User: The target is a DUF3006 domain-containing protein from unclassified Halobacteriales, possibly just one domain of it.

Target sequence: MVQCWLVERDYGSRNLITLVYATPDGEREHRKEIPVTAIRNGAVTVTAAKAIDETDLTAAADPDRYRQEIERLRDEHEPDDTL

Starting minibinder: SRRRRRYRALRRVLRRFLREKRRRRRSLSRSQARALDEIENIDDADAADADDADDAAVDAYIDRIEDILVVLPLIFGGSAEEIRERVEAELAAA

Co-folded model of the target and the binder:
Amino acid sequence: MVQCWLVERDYGSRNLITLVYATPDGEREHRKEIPVTAIRNGAVTVTAAKAIDETDLTAAADPDRYRQEIERLRDEHEPDDTL
Amino acid sequence: SRRRRRYRALRRVLRRFLREKRRRRRSLSRSQARALDEIENIDDADAADADDADDAAVDAYIDRIEDILVVLPLIFGGSAEEIRERVEAELAAA
């Protein structure tokens, strides 16, 4: 399990939001599409960080940008902060 | 009707929010600008249908706006509580 930080939140589809969590070095990511209704009804809580199994991680799309975003997130949030 | 008053109140909150973000478009990231455009397209399409729609369709449009209102703080920042307060104020005024 690795603590990963929410580096990307993209809404390009009426029903889905894309969330990307990245490892602290910015090199690996977990990318998932979440139904917006699941967030509205409380089935999914969006936190600043979460623990992710290393086997679920893949190479990050933008490591340098993700490292910069993680630095900002850690300055502004505790890991368990709900967004 | 009560249903249609609720739909119109939610739309007013959404449209005011979108107008505010549109006025500061230079401050938006590319993903935020895309989201803004997508949300406007959804709202425009639903509104074009709403006057002639039956109650079930209006309920679906209400659900869609409520989903969008959840998305706004995640994409654009700010407080979900503030958005809920705007909705409550708009419903009270309706």

All structures and shifts in binding discussed here are computed, and no measurement has confirmed them. What do Asp67→Leu and Leu74→Met do to the binder?

Reply: The modelled interaction gets much weaker, so the starting design remains the template, the best design so far. Leu67 touches the target's Val36, Thr37 and Arg40 but cannot keep aspartate's salt bridge to Arg40. Met74 retains the backbone hydrogen bond to target Arg9 and most of leucine's hydrophobic contacts, but misses Leu83. Either loss could matter.

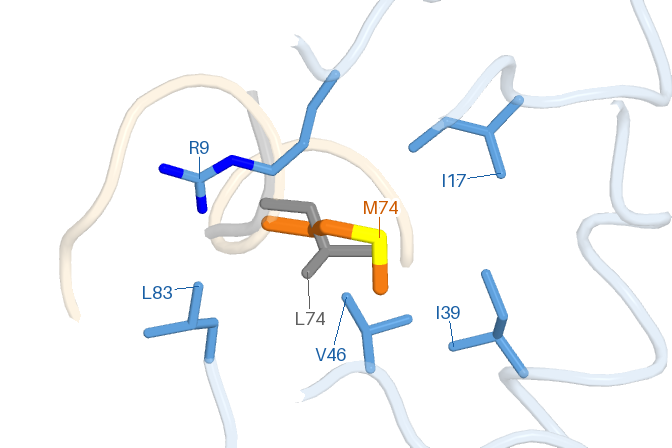
Leu74→Met beside target Arg9, Ile17, Ile39, Val46 and Leu83, with the old side chain gray, the new one orange and the target's residues blue. These views use one predicted model apiece and draw its polar contacts as dashes; a bond that most other predictions lack is treated as absent in the text.

User: What about Ala35→Phe, Asp67→Trp and Ile75→Asp?

Reply: This variant scores far below the template, with no reliable binding geometry predicted. In the template, Ala35 sits against target Tyr11, Asp67 pairs with Arg40, and Ile75 rests on Arg9, Asp10, Tyr11 and Ile17. Bulky rings may crowd the first two sites, and an acid probably suits the third poorly.

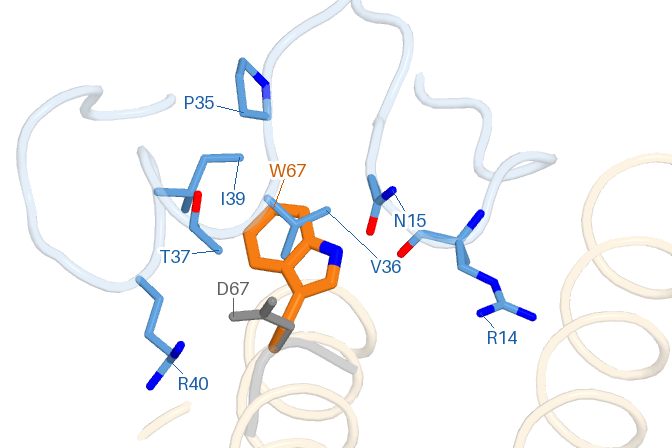
Asp67→Trp, with the variant laid onto the template's pose, near target Asn15, Val36, Thr37 and Arg40.

User: And Ser31→Arg, Val70→Trp and Leu74→Trp?

Reply: The modelled interaction weakens sharply. Arg31 gains salt bridges to target Glu8 and Asp10, though it lies near the binder's own Arg65, and binder Arg34 loses its bridge to Asp10. Trp70 keeps valine's partners, while Trp74 loses the hydrogen bond to target Arg9 and the contacts with Val46 and Leu83. The rings may be too large for this hydrophobic patch.

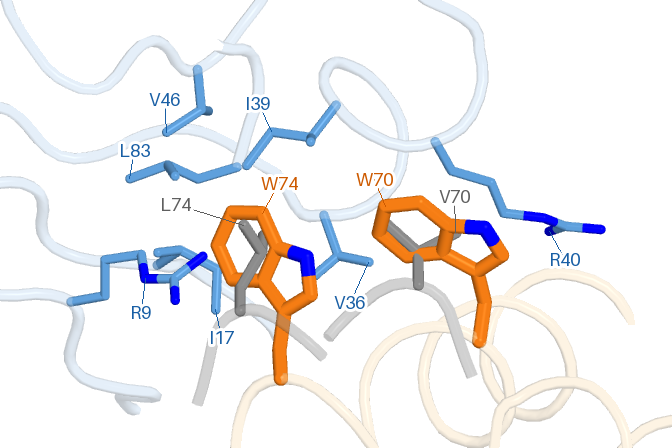
Leu74→Trp and Val70→Trp among target Arg9, Ile17, Val36, Ile39, Arg40, Val46 and Leu83.

User: How does Asp63→Gln fare alone?

Reply: It scores level with the template and is not kept. Both side chains, on the binder's third helix, only graze target Arg40, so there seems little to gain or lose.

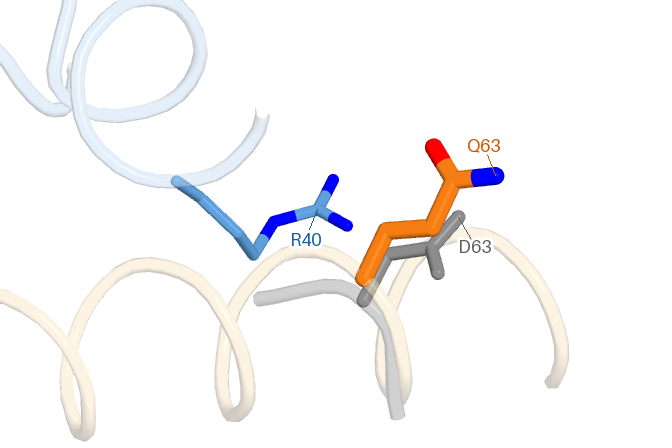
Asp63→Gln beside target Arg40.

User: What happens with Ile39→Trp, Asp63→Trp and Ile75→Val?

Reply: The variant falls far below the template. Trp39 adds a hydrogen bond to target Tyr11, and Trp63 settles against Arg40. However, the shorter Val75 only brushes Tyr11 and Ile17 and no longer reaches Arg9 or Asp10. The binder's Arg34 and Ile42 also let go of target Asp10 and Arg14. Looser packing may outweigh the new contacts.

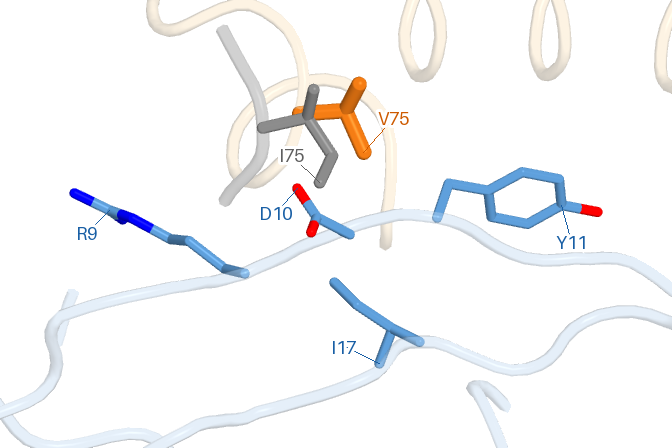
Ile75→Val beside target Arg9, Asp10, Tyr11 and Ile17.

User: What of Glu66→Asp, Asp67→Arg and Val70→Trp?

Reply: They score far below the template, and the complex cannot be modelled with confidence. All three original residues meet target Arg40, the acids through salt bridges. Arg67 would face it with a like charge and Trp70 would add bulk nearby, both plausible costs.

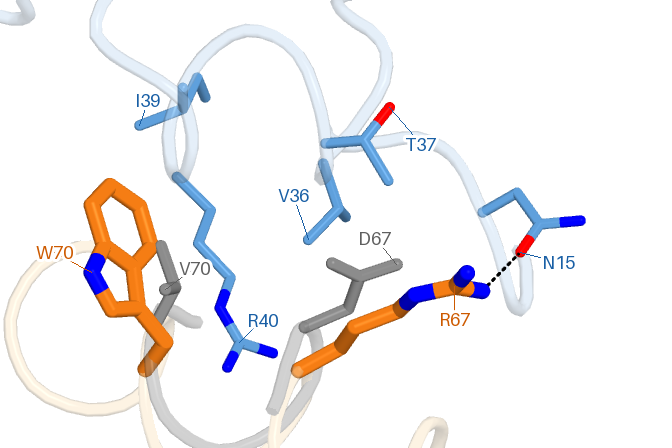
Asp67→Arg and Val70→Trp near target Asn15, Val36, Thr37, Ile39 and Arg40.

User: Suppose the changes are Ala35→Ser, Asp63→Gly and Asp67→Phe.

Reply: The modelled interaction gets far weaker, and the binder's placement is uncertain. Phe67 cannot form the salt bridge to target Arg40, Ser35 puts a polar group beside Tyr11, and glycine tends to destabilize a helix. Their separate effects are unknown.

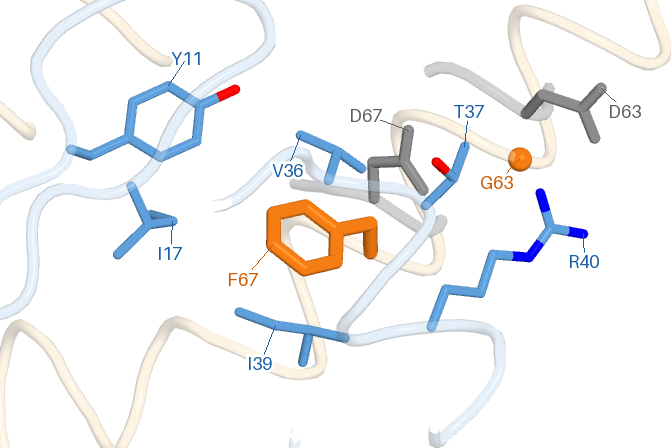
Asp67→Phe and Asp63→Gly with target Tyr11, Ile17, Val36, Thr37, Ile39 and Arg40.

User: And Ile39→Gln, Asp63→Thr and Glu66→Asp?

Reply: This set also lands far below the template, without a dependable predicted arrangement. The binder's Ile39 had offered target Tyr11 a hydrophobic surface, which glutamine may replace poorly. Threonine and aspartate are also modest helix formers, which could unsettle the stretch facing target Arg40.

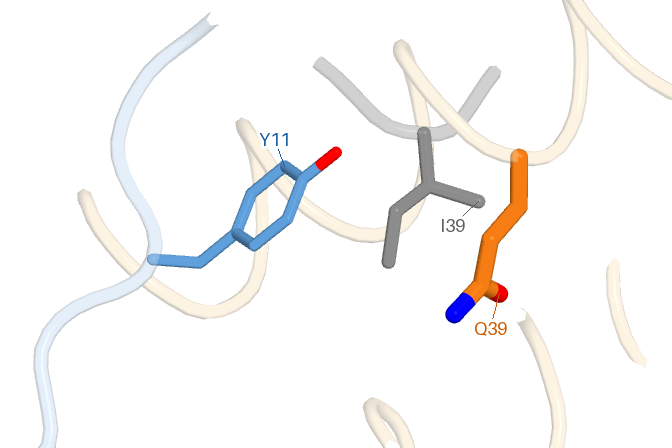
Ile39→Gln beside target Tyr11.

User: What does Ser31→Asn do?

Reply: The modelled interaction gets stronger, and this variant becomes the template. Serine, on the second helix, only skims target Arg9 and Asp10. Asparagine hydrogen-bonds to Glu8 and lies against Asp10, so its longer, neutral amide appears to suit this acidic strand.

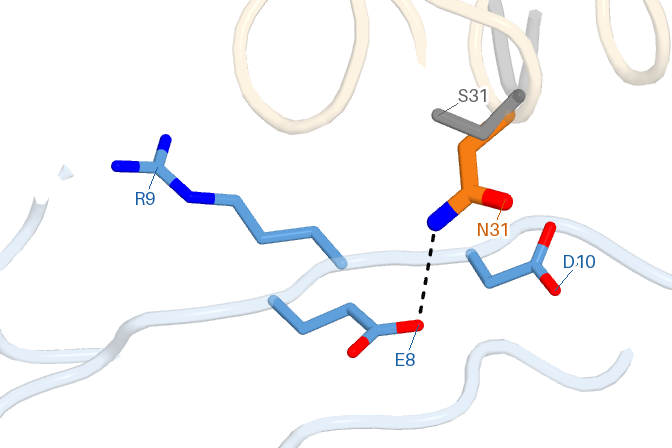
Ser31→Asn beside target Glu8, Arg9 and Asp10.

User: How about adding Glu20→Arg, Ala33→Arg and Glu38→Ile?

Reply: The result scores above the template, and all three changes carry forward. Positions 20 and 33 make no lasting target contact before or after. Ile38 keeps glutamate's contact with target Tyr11 and adds Gly12, while binder Ile42 slips off Tyr11. A hydrophobic neighbor may suit that ring, but the arginines could contribute through overall charge or helix stability.

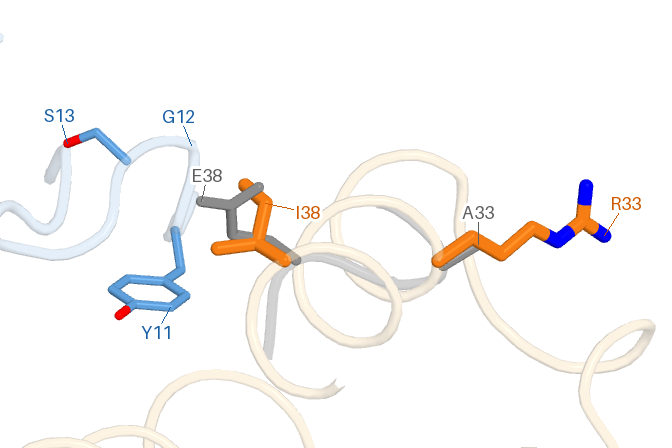
Glu38→Ile and Ala33→Arg, shown with target Tyr11, Gly12 and Ser13.

User: What follows from Arg64→Gln and Glu66→Leu?

Reply: The modelled interaction strengthens, making this the new template. Arg64 had no persistent partner, whereas Gln64 lies against target Arg14 and hydrogen-bonds to it. Binder Asp46 gains a salt bridge to Arg14 too, perhaps helped by the removal of a nearby positive charge. Leu66 gives up the salt bridge to target Arg40 but still touches it. Neither change is isolated here.

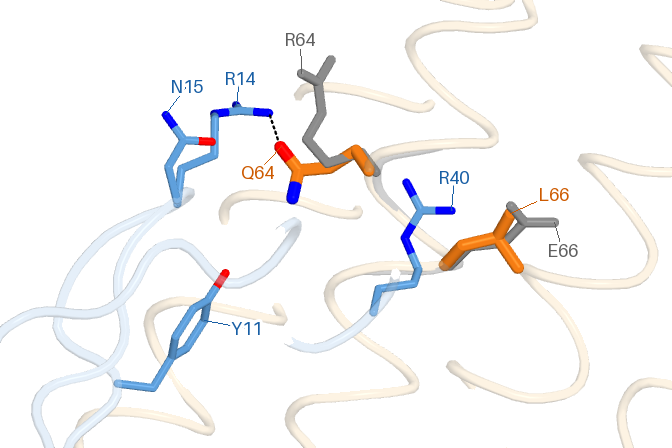
Arg64→Gln and Glu66→Leu with target Tyr11, Arg14, Asn15 and Arg40.

User: What about Val71→Thr, Leu74→Asn and Ile75→Asp?

Reply: The variant scores far below the template, and no trustworthy complex emerges. The original side chains cover target Tyr11, Ile17, Val36, Ile39, Val46 and Leu83. Polar replacements would probably pay to shed water there while finding few partners.

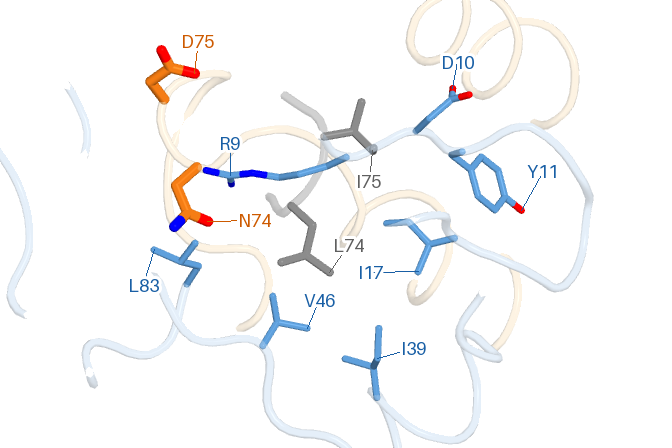
Leu74→Asn and Ile75→Asp, with the variant laid onto the template's pose, near target Arg9, Tyr11, Ile17, Ile39, Val46 and Leu83.

User: And Ile42→Ala by itself?

Reply: The modelled interaction gets weaker, so the template stays. Isoleucine leans on target Arg14, which alanine hardly reaches. Binder Gln64 loses its hydrogen bond to Arg14, and Asn31 loses hold of target Glu8 and Asp10. This suggests that Ile42 helps seat the binder beyond its own contact.

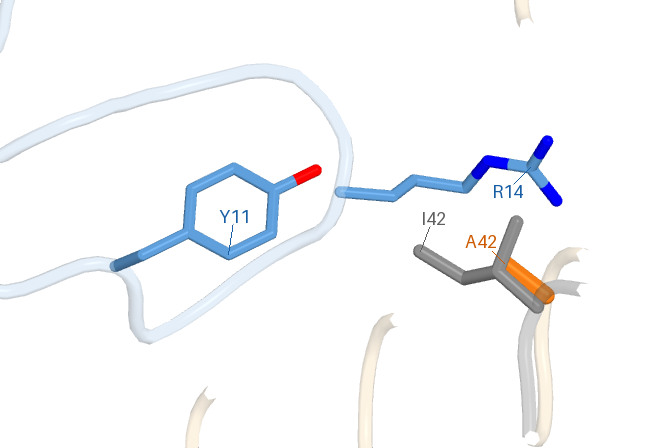
Ile42→Ala beside target Tyr11 and Arg14.

User: How does Asp63→Gln do in this template?

Reply: It scores about the same and is not adopted. Asp63 now has a salt bridge to target Arg40, and glutamine substitutes a hydrogen bond. A charge here seems optional.

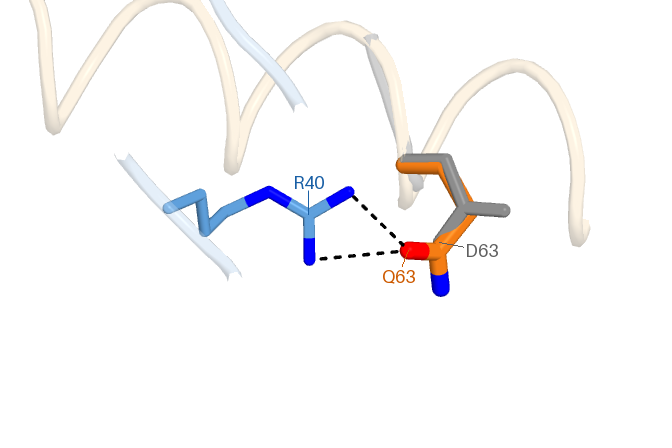
Asp63→Gln next to target Arg40.

User: What does Ile75→Tyr do?

Reply: The modelled interaction becomes much weaker, with no convincing placement for the binder. Isoleucine fits against target Arg9, Asp10, Tyr11 and Ile17, where a long, rigid ring may lack room. Since this change stands alone, it shows how sensitive the prediction is to position 75.

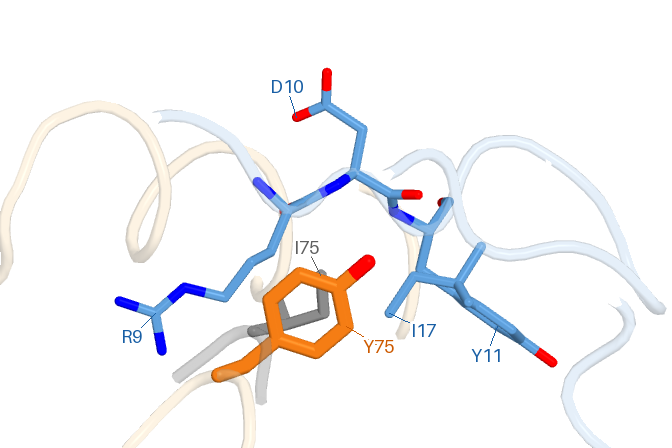
Ile75→Tyr beside target Arg9, Asp10, Tyr11 and Ile17.

User: And Leu66→Arg?

Reply: The modelled interaction is essentially unchanged, and the template keeps leucine. Arg66 still touches target Arg40, despite bringing a like charge close. The contacts don't explain this tolerance, though water may screen the charges.

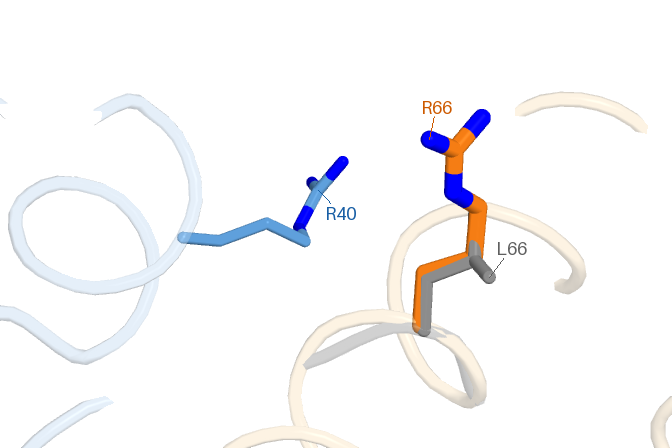
Leu66→Arg beside target Arg40.

User: What about Arg34→Asn, Ala35→Arg and Ile42→Val?

Reply: Together they score far below the template. Asn34 loses the salt bridge to target Asp10, although Arg35 takes it over and hydrogen-bonds to Tyr11's backbone. Val42 scarcely reaches target Arg14, binder Asn31 leaves Glu8 and Asp10, and binder Ile38 leaves Tyr11. The larger residue at 35 and the smaller one at 42 may both shift the helix.

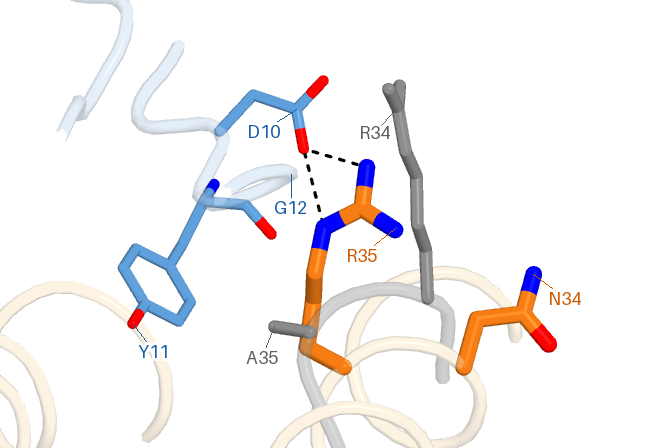
Ala35→Arg and Arg34→Asn beside target Asp10, Tyr11 and Gly12.

User: Which design comes out best, and what does this target want?

Reply: The best carries Glu20→Arg, Ser31→Asn, Ala33→Arg, Glu38→Ile, Arg64→Gln and Glu66→Leu. It scores far above the start, with a confidently predicted interface.

Its sequence: SRRRRRYRALRRVLRRFLRRKRRRRRSLSRNQRRALDIIENIDDADAADADDADDAAVDAYIDQILDILVVLPLIFGGSAEEIRERVEAELAAA

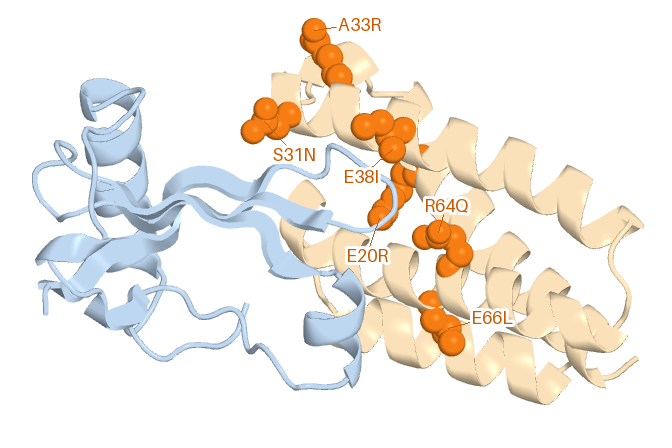
The whole final complex, with the target pale blue, the binder pale orange and side chains that differ from the start as orange spheres.

The predictions favor medium-sized aliphatic side chains at the center: binder Val70, Val71, Leu74 and Ile75, covering the target's surface around Ile17, Val36 and Ile39. Target Tyr11 is best served by a small Ala35 alongside Ile38 and Ile39, and target Arg14 by Ile42. Support is most direct for Ile42 and Ile75, each changed alone.

Around that center, the predictions favor polar partners: binder Asn31 for target Glu8, Arg34 for Asp10, Asp46 and Gln64 for Arg14, and Asp67 for Arg40. Every variant replacing Asp67 scores far lower, though always with other changes present. Positions 63 and 66 are more forgiving, accepting glutamine and arginine respectively.

The predictions argue against large rings or polar groups in the hydrophobic center, shorter side chains at 42 or 75, and new contacts that come at the cost of existing packing.